Minibinder design against a Bacteroidota cyclic nucleotide-binding domain-containing protein

The target is a cyclic nucleotide-binding domain-containing protein from Bacteroidota.

Target sequence: MYIHSMYDGIKNSLVKFGALSETQAAEITNRLGHLRFARGQFLIREGQVCQHFYFINSGSFRQHTITDSGDEITLNLWAENEWMFEHKSFISQQASISNIEACSDSEVFSLSVWDFHELVKASDLFFRLGKIFEQAIQPNEYQQNRLSPEEKYELLLRNKPRIIQLFPLKHIASYLGMTPETLSRVRKKIIS

Starting minibinder: MSIKEIVEELIKGGIPPYLADRIVREIKKRLGRDLSDDEEEEVARLLRVAMKKYAEEFQERRRR

Folding the sequences together gives this model.
Amino acid sequence: MYIHSMYDGIKNSLVKFGALSETQAAEITNRLGHLRFARGQFLIREGQVCQHFYFINSGSFRQHTITDSGDEITLNLWAENEWMFEHKSFISQQASISNIEACSDSEVFSLSVWDFHELVKASDLFFRLGKIFEQAIQPNEYQQNRLSPEEKYELLLRNKPRIIQLFPLKHIASYLGMTPETLSRVRKKIIS
Amino acid sequence: MSIKEIVEELIKGGIPPYLADRIVREIKKRLGRDLSDDEEEEVARLLRVAMKKYAEEFQERRRR
């Protein structure tokens, strides 16, 4: 008998790096918080300490900061089946320098920083959780690469196609380090 | 400099021990070569011990 569980997505992410026994799965899922966010609701604001590591069961989130001139800079875009957090704040337990905001109605699982450390202390799960951490903290390469706008869009489409489906043009453009007008032209060219 | 000393220096320098792939990359960079299978096992053992201590110290720091 096979039963879909609310934890299927998070379990699939965990087995990417090795088999997960029923007992190991329960150790993790018994510690998870379960939260819903409305579009526009902040998961974390600049100045708050990030005390959780999050898995997006459904929905979408944007990490951004606002410069002194009032410009928004998009640092990350996350969609369902991704892990997310403000990693500098989580690791150091110092105030976040950025915001994380739901871009659609969203459902997440949360693992507190204390439960994370209990799990990593107790078992070989720390290697798996550590690999997930490293993936979640990968920097935004698109803004720092010398790729053309076409190459940036193609790379995003190849690596994270859900982002293109879930976010408005302006957020994708900001994430790629180009204007919305440029992205619109690039999209038109690539969609034959 | 021994692999143990490099690992201890990296953790003291602020890399959490659960970032094992990053620690391995830094060891390879400092040695200028890949690690043998035996050396990889040594790193794994060192990280298990370090992670337990790191997590215990984290929990102690949060208590009042």

None of these binders has been made or assayed, so every structure and outcome is a computed prediction.

Trial 1 makes the binder replacements Y18Q and R48D, which are predicted to weaken the interaction greatly. In the starting design, loop residue Y18 rests against target F116 and F133, while R48 in helix 3 lies on target F126 and F127 and forms a salt bridge with target D124. The variant cannot be placed reliably. Losing an aromatic ring and bringing an acid near D124 could both contribute.

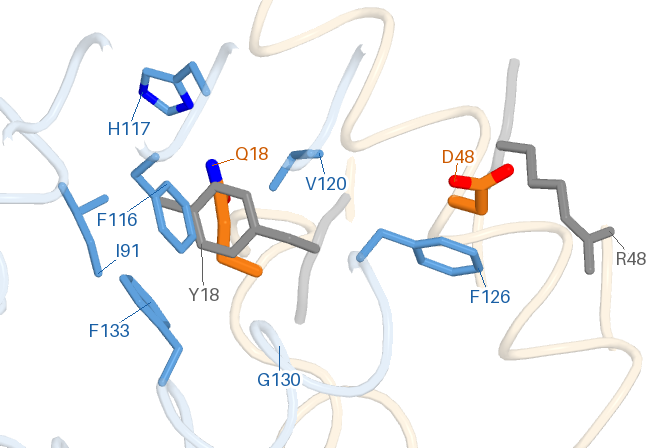
Y18Q and R48D near target F116, F126 and F133, with old side chains gray, new ones orange and target residues blue. These views use one predicted model apiece and draw its polar contacts as dashes; the description keeps to bonds found in a majority of the models.

With L47W and R62Y in place in trial 2, the binder appears in the model to underperform the starting design. Both sites are in helix 3, where L47 touches target F126 and R62 touches target W114. No dependable binding arrangement emerges, so it is unclear which new ring is poorly accommodated.

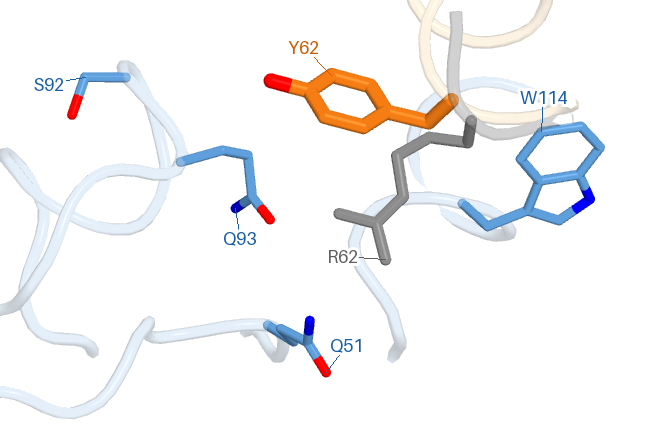
R62Y beside target Q93 and W114.

In trial 3, L19R sharply weakens predicted binding relative to the starting design. The loop leucine lies against target E134, and the arginine variant has no trustworthy placement. The contacts do not explain this, since a positive charge would seem to suit a neighboring glutamate.

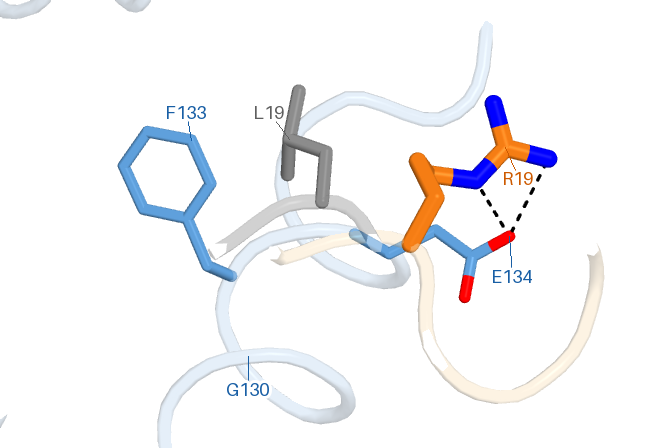
L19R beside target G130, F133 and E134.

The modelled interface after R48F and Q59S, in trial 4, is plausibly far less stable than the starting one. Phenylalanine cannot keep the salt bridge to target D124, and serine may be too short for the hydrogen bonds that Q59 makes from helix 3 to target E118 and the backbone of target W114. The variant's own contacts are uncertain.

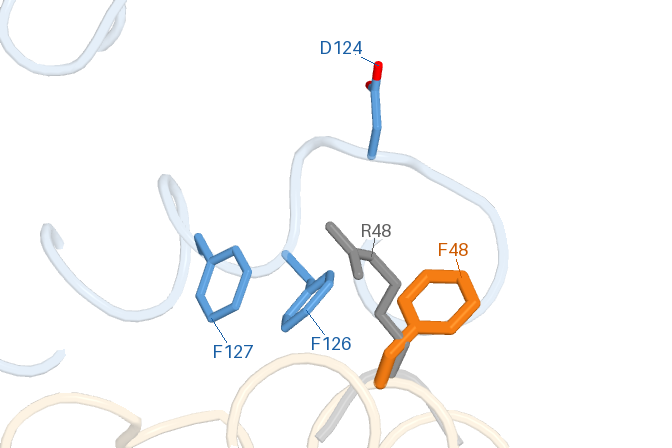
R48F with target D124, F126 and F127.

Trial 5 combines L19R with R62H, and the thing to know is that the pair strengthens the predicted interaction, making this the current lead. R19 now forms a salt bridge with target E134 and lies along target F133, while H62 meets target Q93 instead of W114. Binder A20 and D21 lose their backbone hydrogen bonds to E134, and D21 no longer sits close to that like charge. Since L19R alone fares badly, R62H makes the difference in this background, though it may not help by itself.

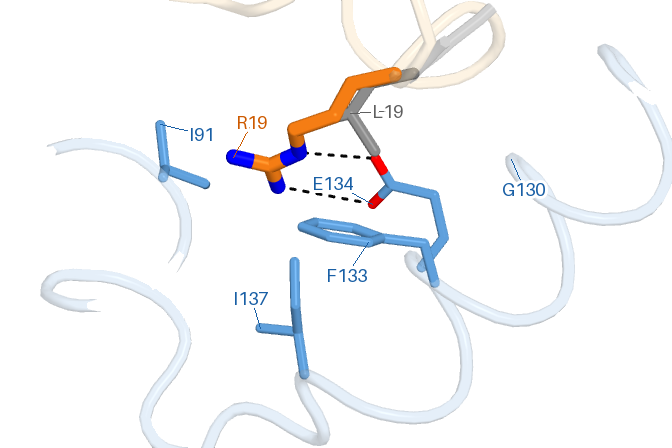
L19R with target F133, E134 and I137.

With A20I and E56D added in trial 6, the binder is predicted to outbind the current lead, and both are carried forward. In helix 2, A20 touches only target F127, whereas the larger isoleucine also reaches target F126 and G130. In helix 3, E56 only grazes target K121, but the shorter aspartate forms a salt bridge with it. Better coverage of the aromatic patch, a better placed polar contact, or both may be responsible.

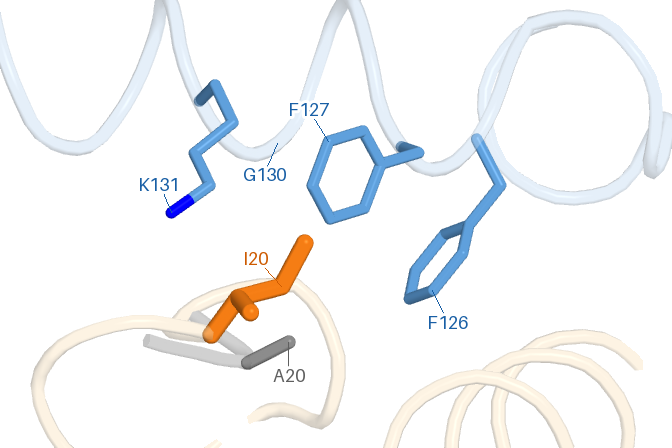
A20I against target F126, F127 and G130.

In trial 7, Y18L and F58Q greatly weaken computed binding. In the current lead, Y18 contacts target F116, H117 and F133, and F58 in helix 3 sits among target Q93, V113, W114 and H117. The variant finds no convincing position, which suggests that at least one of these broad rings is an anchor.

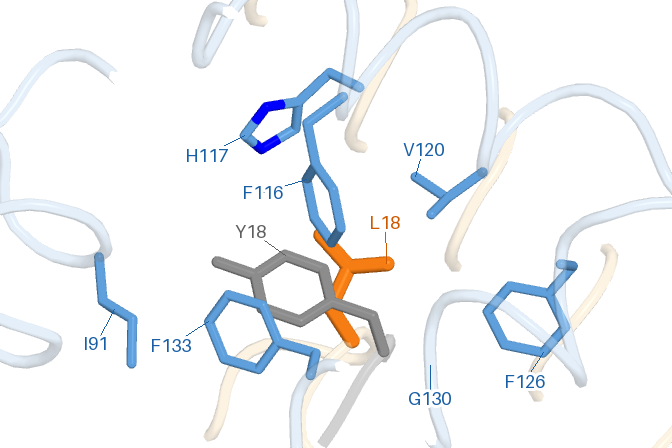
Y18L, laid onto the earlier design's pose, near target F116, H117 and F133.

After K52E and Y54H in trial 8, the modelled interface is plausibly less stable than the current lead's. Both lie in helix 3. Position 52 stays against target K121, but its reversed charge yields no salt bridge. H54 hydrogen-bonds to target H117 where tyrosine packed against it, and binder Y18 loses touch with H117. The new bond may not repay the lost packing.

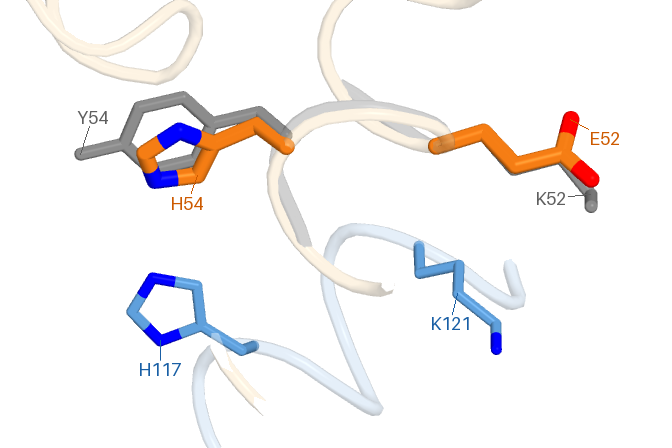
Y54H and K52E with target H117 and K121.

Trial 9 introduces D21N and L47F, a pair expected to weaken the interaction severely. D21 in helix 2 has a salt bridge with target K131, which neutral asparagine gives up while hydrogen-bonding to target E134. F47 rests on target F127 instead of F126, and binder R19 leaves target F133. The lost charge pair or the shifted packing may outweigh the added hydrogen bonds.

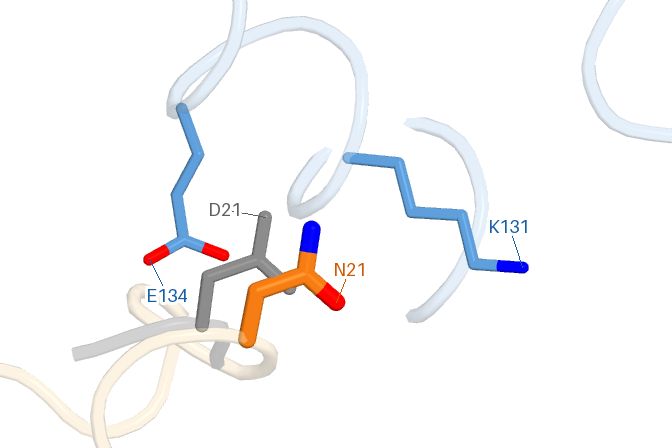
D21N with target K131 and E134.

With M51G in place in trial 10, the binder appears in the model to outbind the current lead and takes its place. Methionine in helix 3 lies on target V120 and F126, which glycine hardly reaches. However, binder Y18 now contacts both while leaving target H117, and binder Q59 picks up H117. Glycine usually costs helix stability, but here removing the side chain seems to let Y18 settle into the hydrophobic patch.

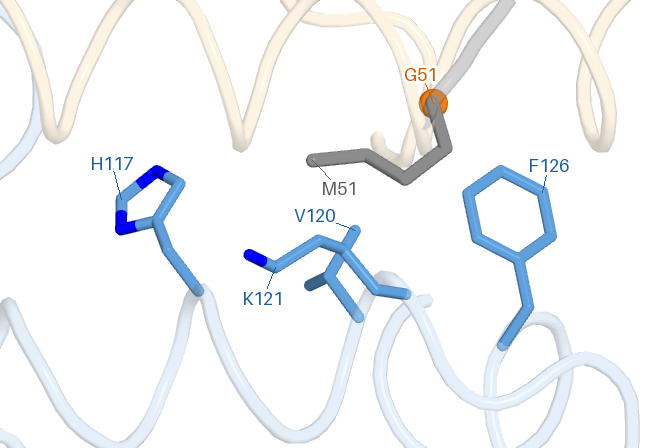
M51G near target H117, V120 and F126.

In trial 11, R22Y and K52L leave predicted binding about unchanged, and neither is kept. Position 22 in helix 2 only brushes target E134 with either side chain. Leucine at 52 leans on target K121 as lysine does, suggesting that this contact needs no charge.

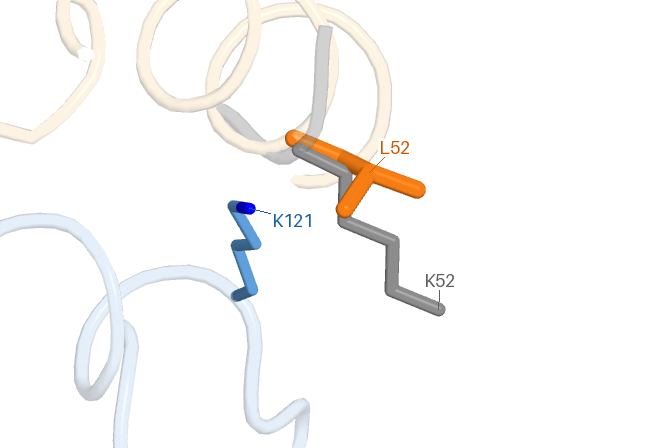
K52L beside target K121.

The computed interface after L47Y and Q59K, in trial 12, is plausibly much less stable than the current lead's. K59 gains a salt bridge with target E118, but loses glutamine's hydrogen bonds to target K121 and the W114 backbone and brings a positive charge close to K121. Y47 spans target F126 and F127, while binder R48 loses F126 and binder Y18 loses target V120. Either charge repulsion or crowding could be the cause.

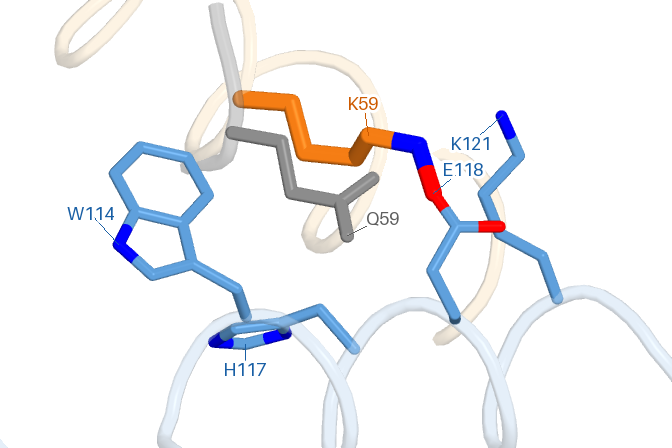
Q59K among target W114, H117, E118 and K121.

Trial 13 makes A44M and G51R, and the thing to know is that they greatly weaken the predicted interaction. Binder position 44 touches target F127 before and after. R51 reaches target V120, K121, S123 and F126 and hydrogen-bonds to the K121 backbone, but binder I20 and R48 both come away from F126. A long side chain at 51 may gain its contacts at the expense of more useful ones.

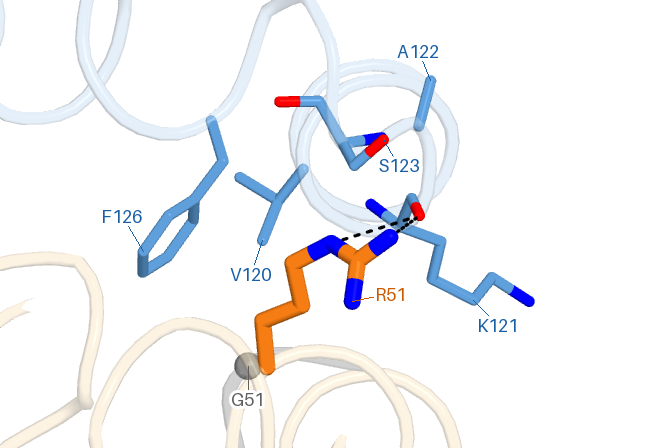
G51R with target V120, K121, S123 and F126.

With F58L and R63V in place in trial 14, the binder is predicted to fall far short of the current lead. Leucine keeps target H117 but no longer reaches target Q93 or V113. Loop residue R63 only skims target W114, and valine makes no consistent contact. The lost ring is the likelier cause, although the two effects are not separated.

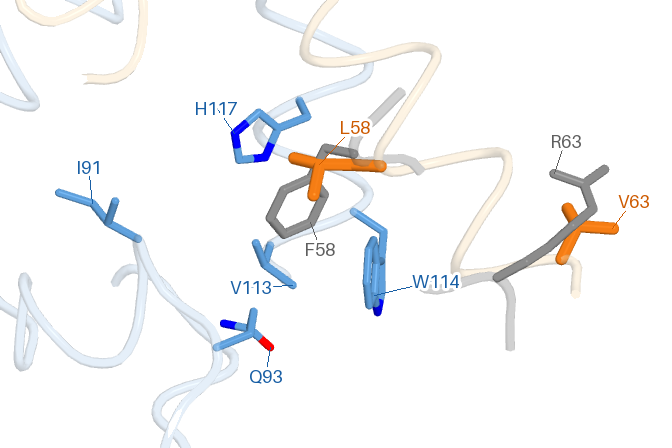
F58L and R63V with target Q93, V113, W114 and H117.

In trial 15, P17V and D56Y markedly weaken modelled binding. Loop position 17 stays at the fringe of target F126, and Y56 leans on target K121 without the salt bridge. Binder R48 also loses target S123 and F126. The missing polar contact may matter, as may proline's restraint on the loop that carries Y18.

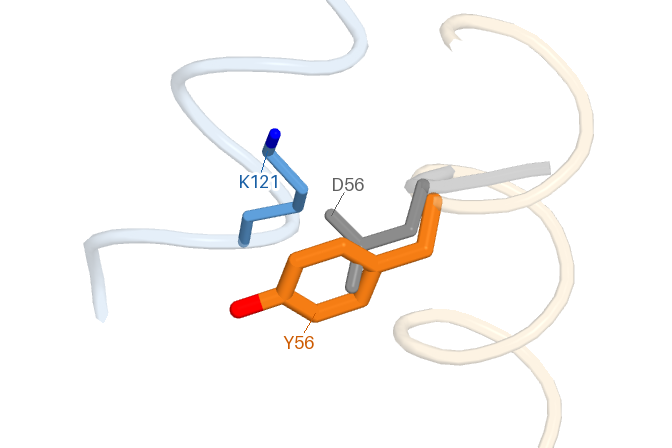
D56Y beside target K121.

After P17S and K52N in trial 16, the predicted interface is plausibly far less stable than the current lead's, and the binder's position is unresolved. The original contacts, P17 glancing off target F126 and K52 resting on target K121, explain little. A looser loop or asparagine's low helix propensity could be involved.

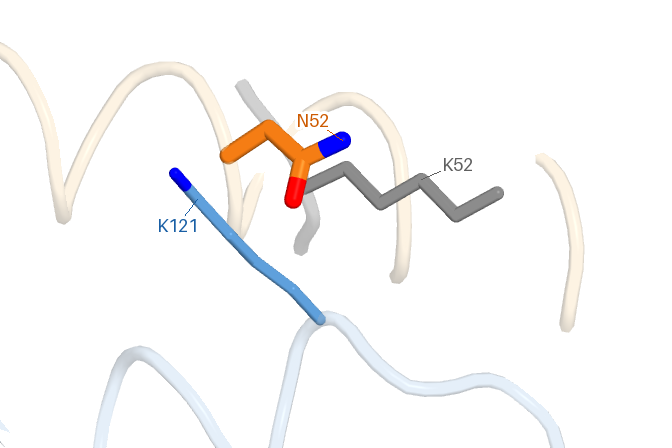
K52N beside target K121.

In trial 17, the thing to know about D56N is that it leaves the predicted interaction essentially alone, so the current lead stays. A hydrogen bond and packing against target K121 take the place of the salt bridge. A short polar partner for this lysine therefore seems sufficient, even without a charge.

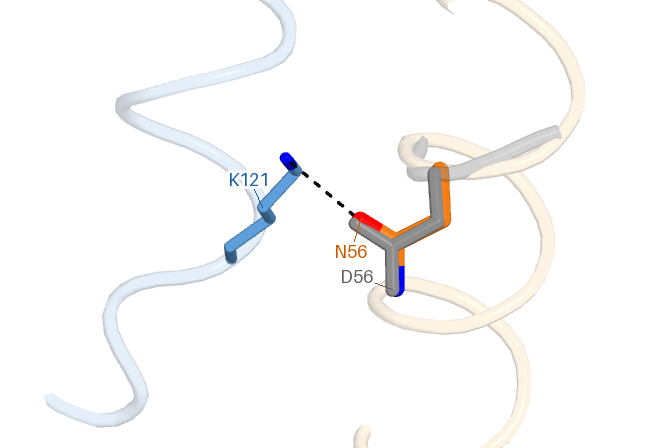
D56N beside target K121.

With D56K and F58L in place in trial 18, the binder appears in the model to underperform the current lead badly and cannot be positioned with confidence. Lysine would face the like charge of target K121, and leucine removes the ring that reaches target Q93 and V113. F58L also features in a large loss in trial 14, so the charge reversal's share is unknown.

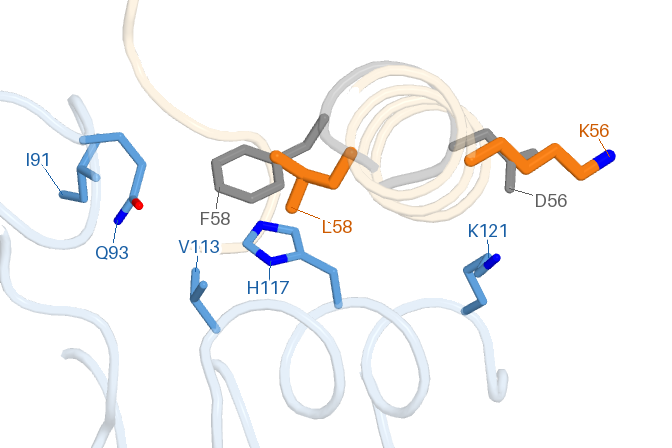
F58L and D56K, laid onto the earlier design's pose, near target Q93, V113, H117 and K121.

The best design overall comes from trial 10. It carries L19R, A20I, M51G, E56D and R62H, has a confidently modelled interface, and is predicted to bind far better than the start.

Final minibinder: MSIKEIVEELIKGGIPPYRIDRIVREIKKRLGRDLSDDEEEEVARLLRVAGKKYADEFQERHRR

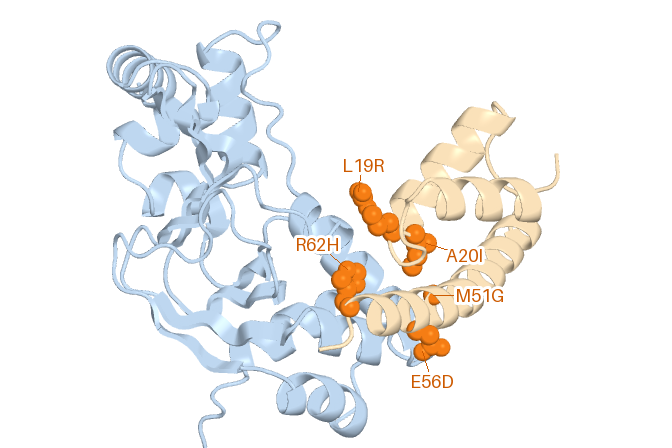
The final complex, with the target pale blue, the binder pale orange and side chains that differ from the start as orange spheres.

The predictions favor a binder with aromatic rings at 18 and 58: Y18 against target F116, V120, F126 and F133, and F58 against target Q93, V113 and H117. Binder I20, L47 and R48 cover target F126 and F127 with aliphatic carbon, Y54 lies on target H117, and glycine at 51 seems to leave room for Y18. The favored polar contacts are R19 to target E134 (when accompanied by binder H62), D21 to target K131, aspartate or asparagine at 56 to target K121, and Q59 to target W114, E118 and K121.

The predictions disfavor designs that remove the rings at 18 or 58, put a ring at 47 or a long side chain at 51, replace P17 or R48, or place lysine at 56 or 59 beside target K121. Most of these cautions come from paired replacements, so the part played by each position remains an inference.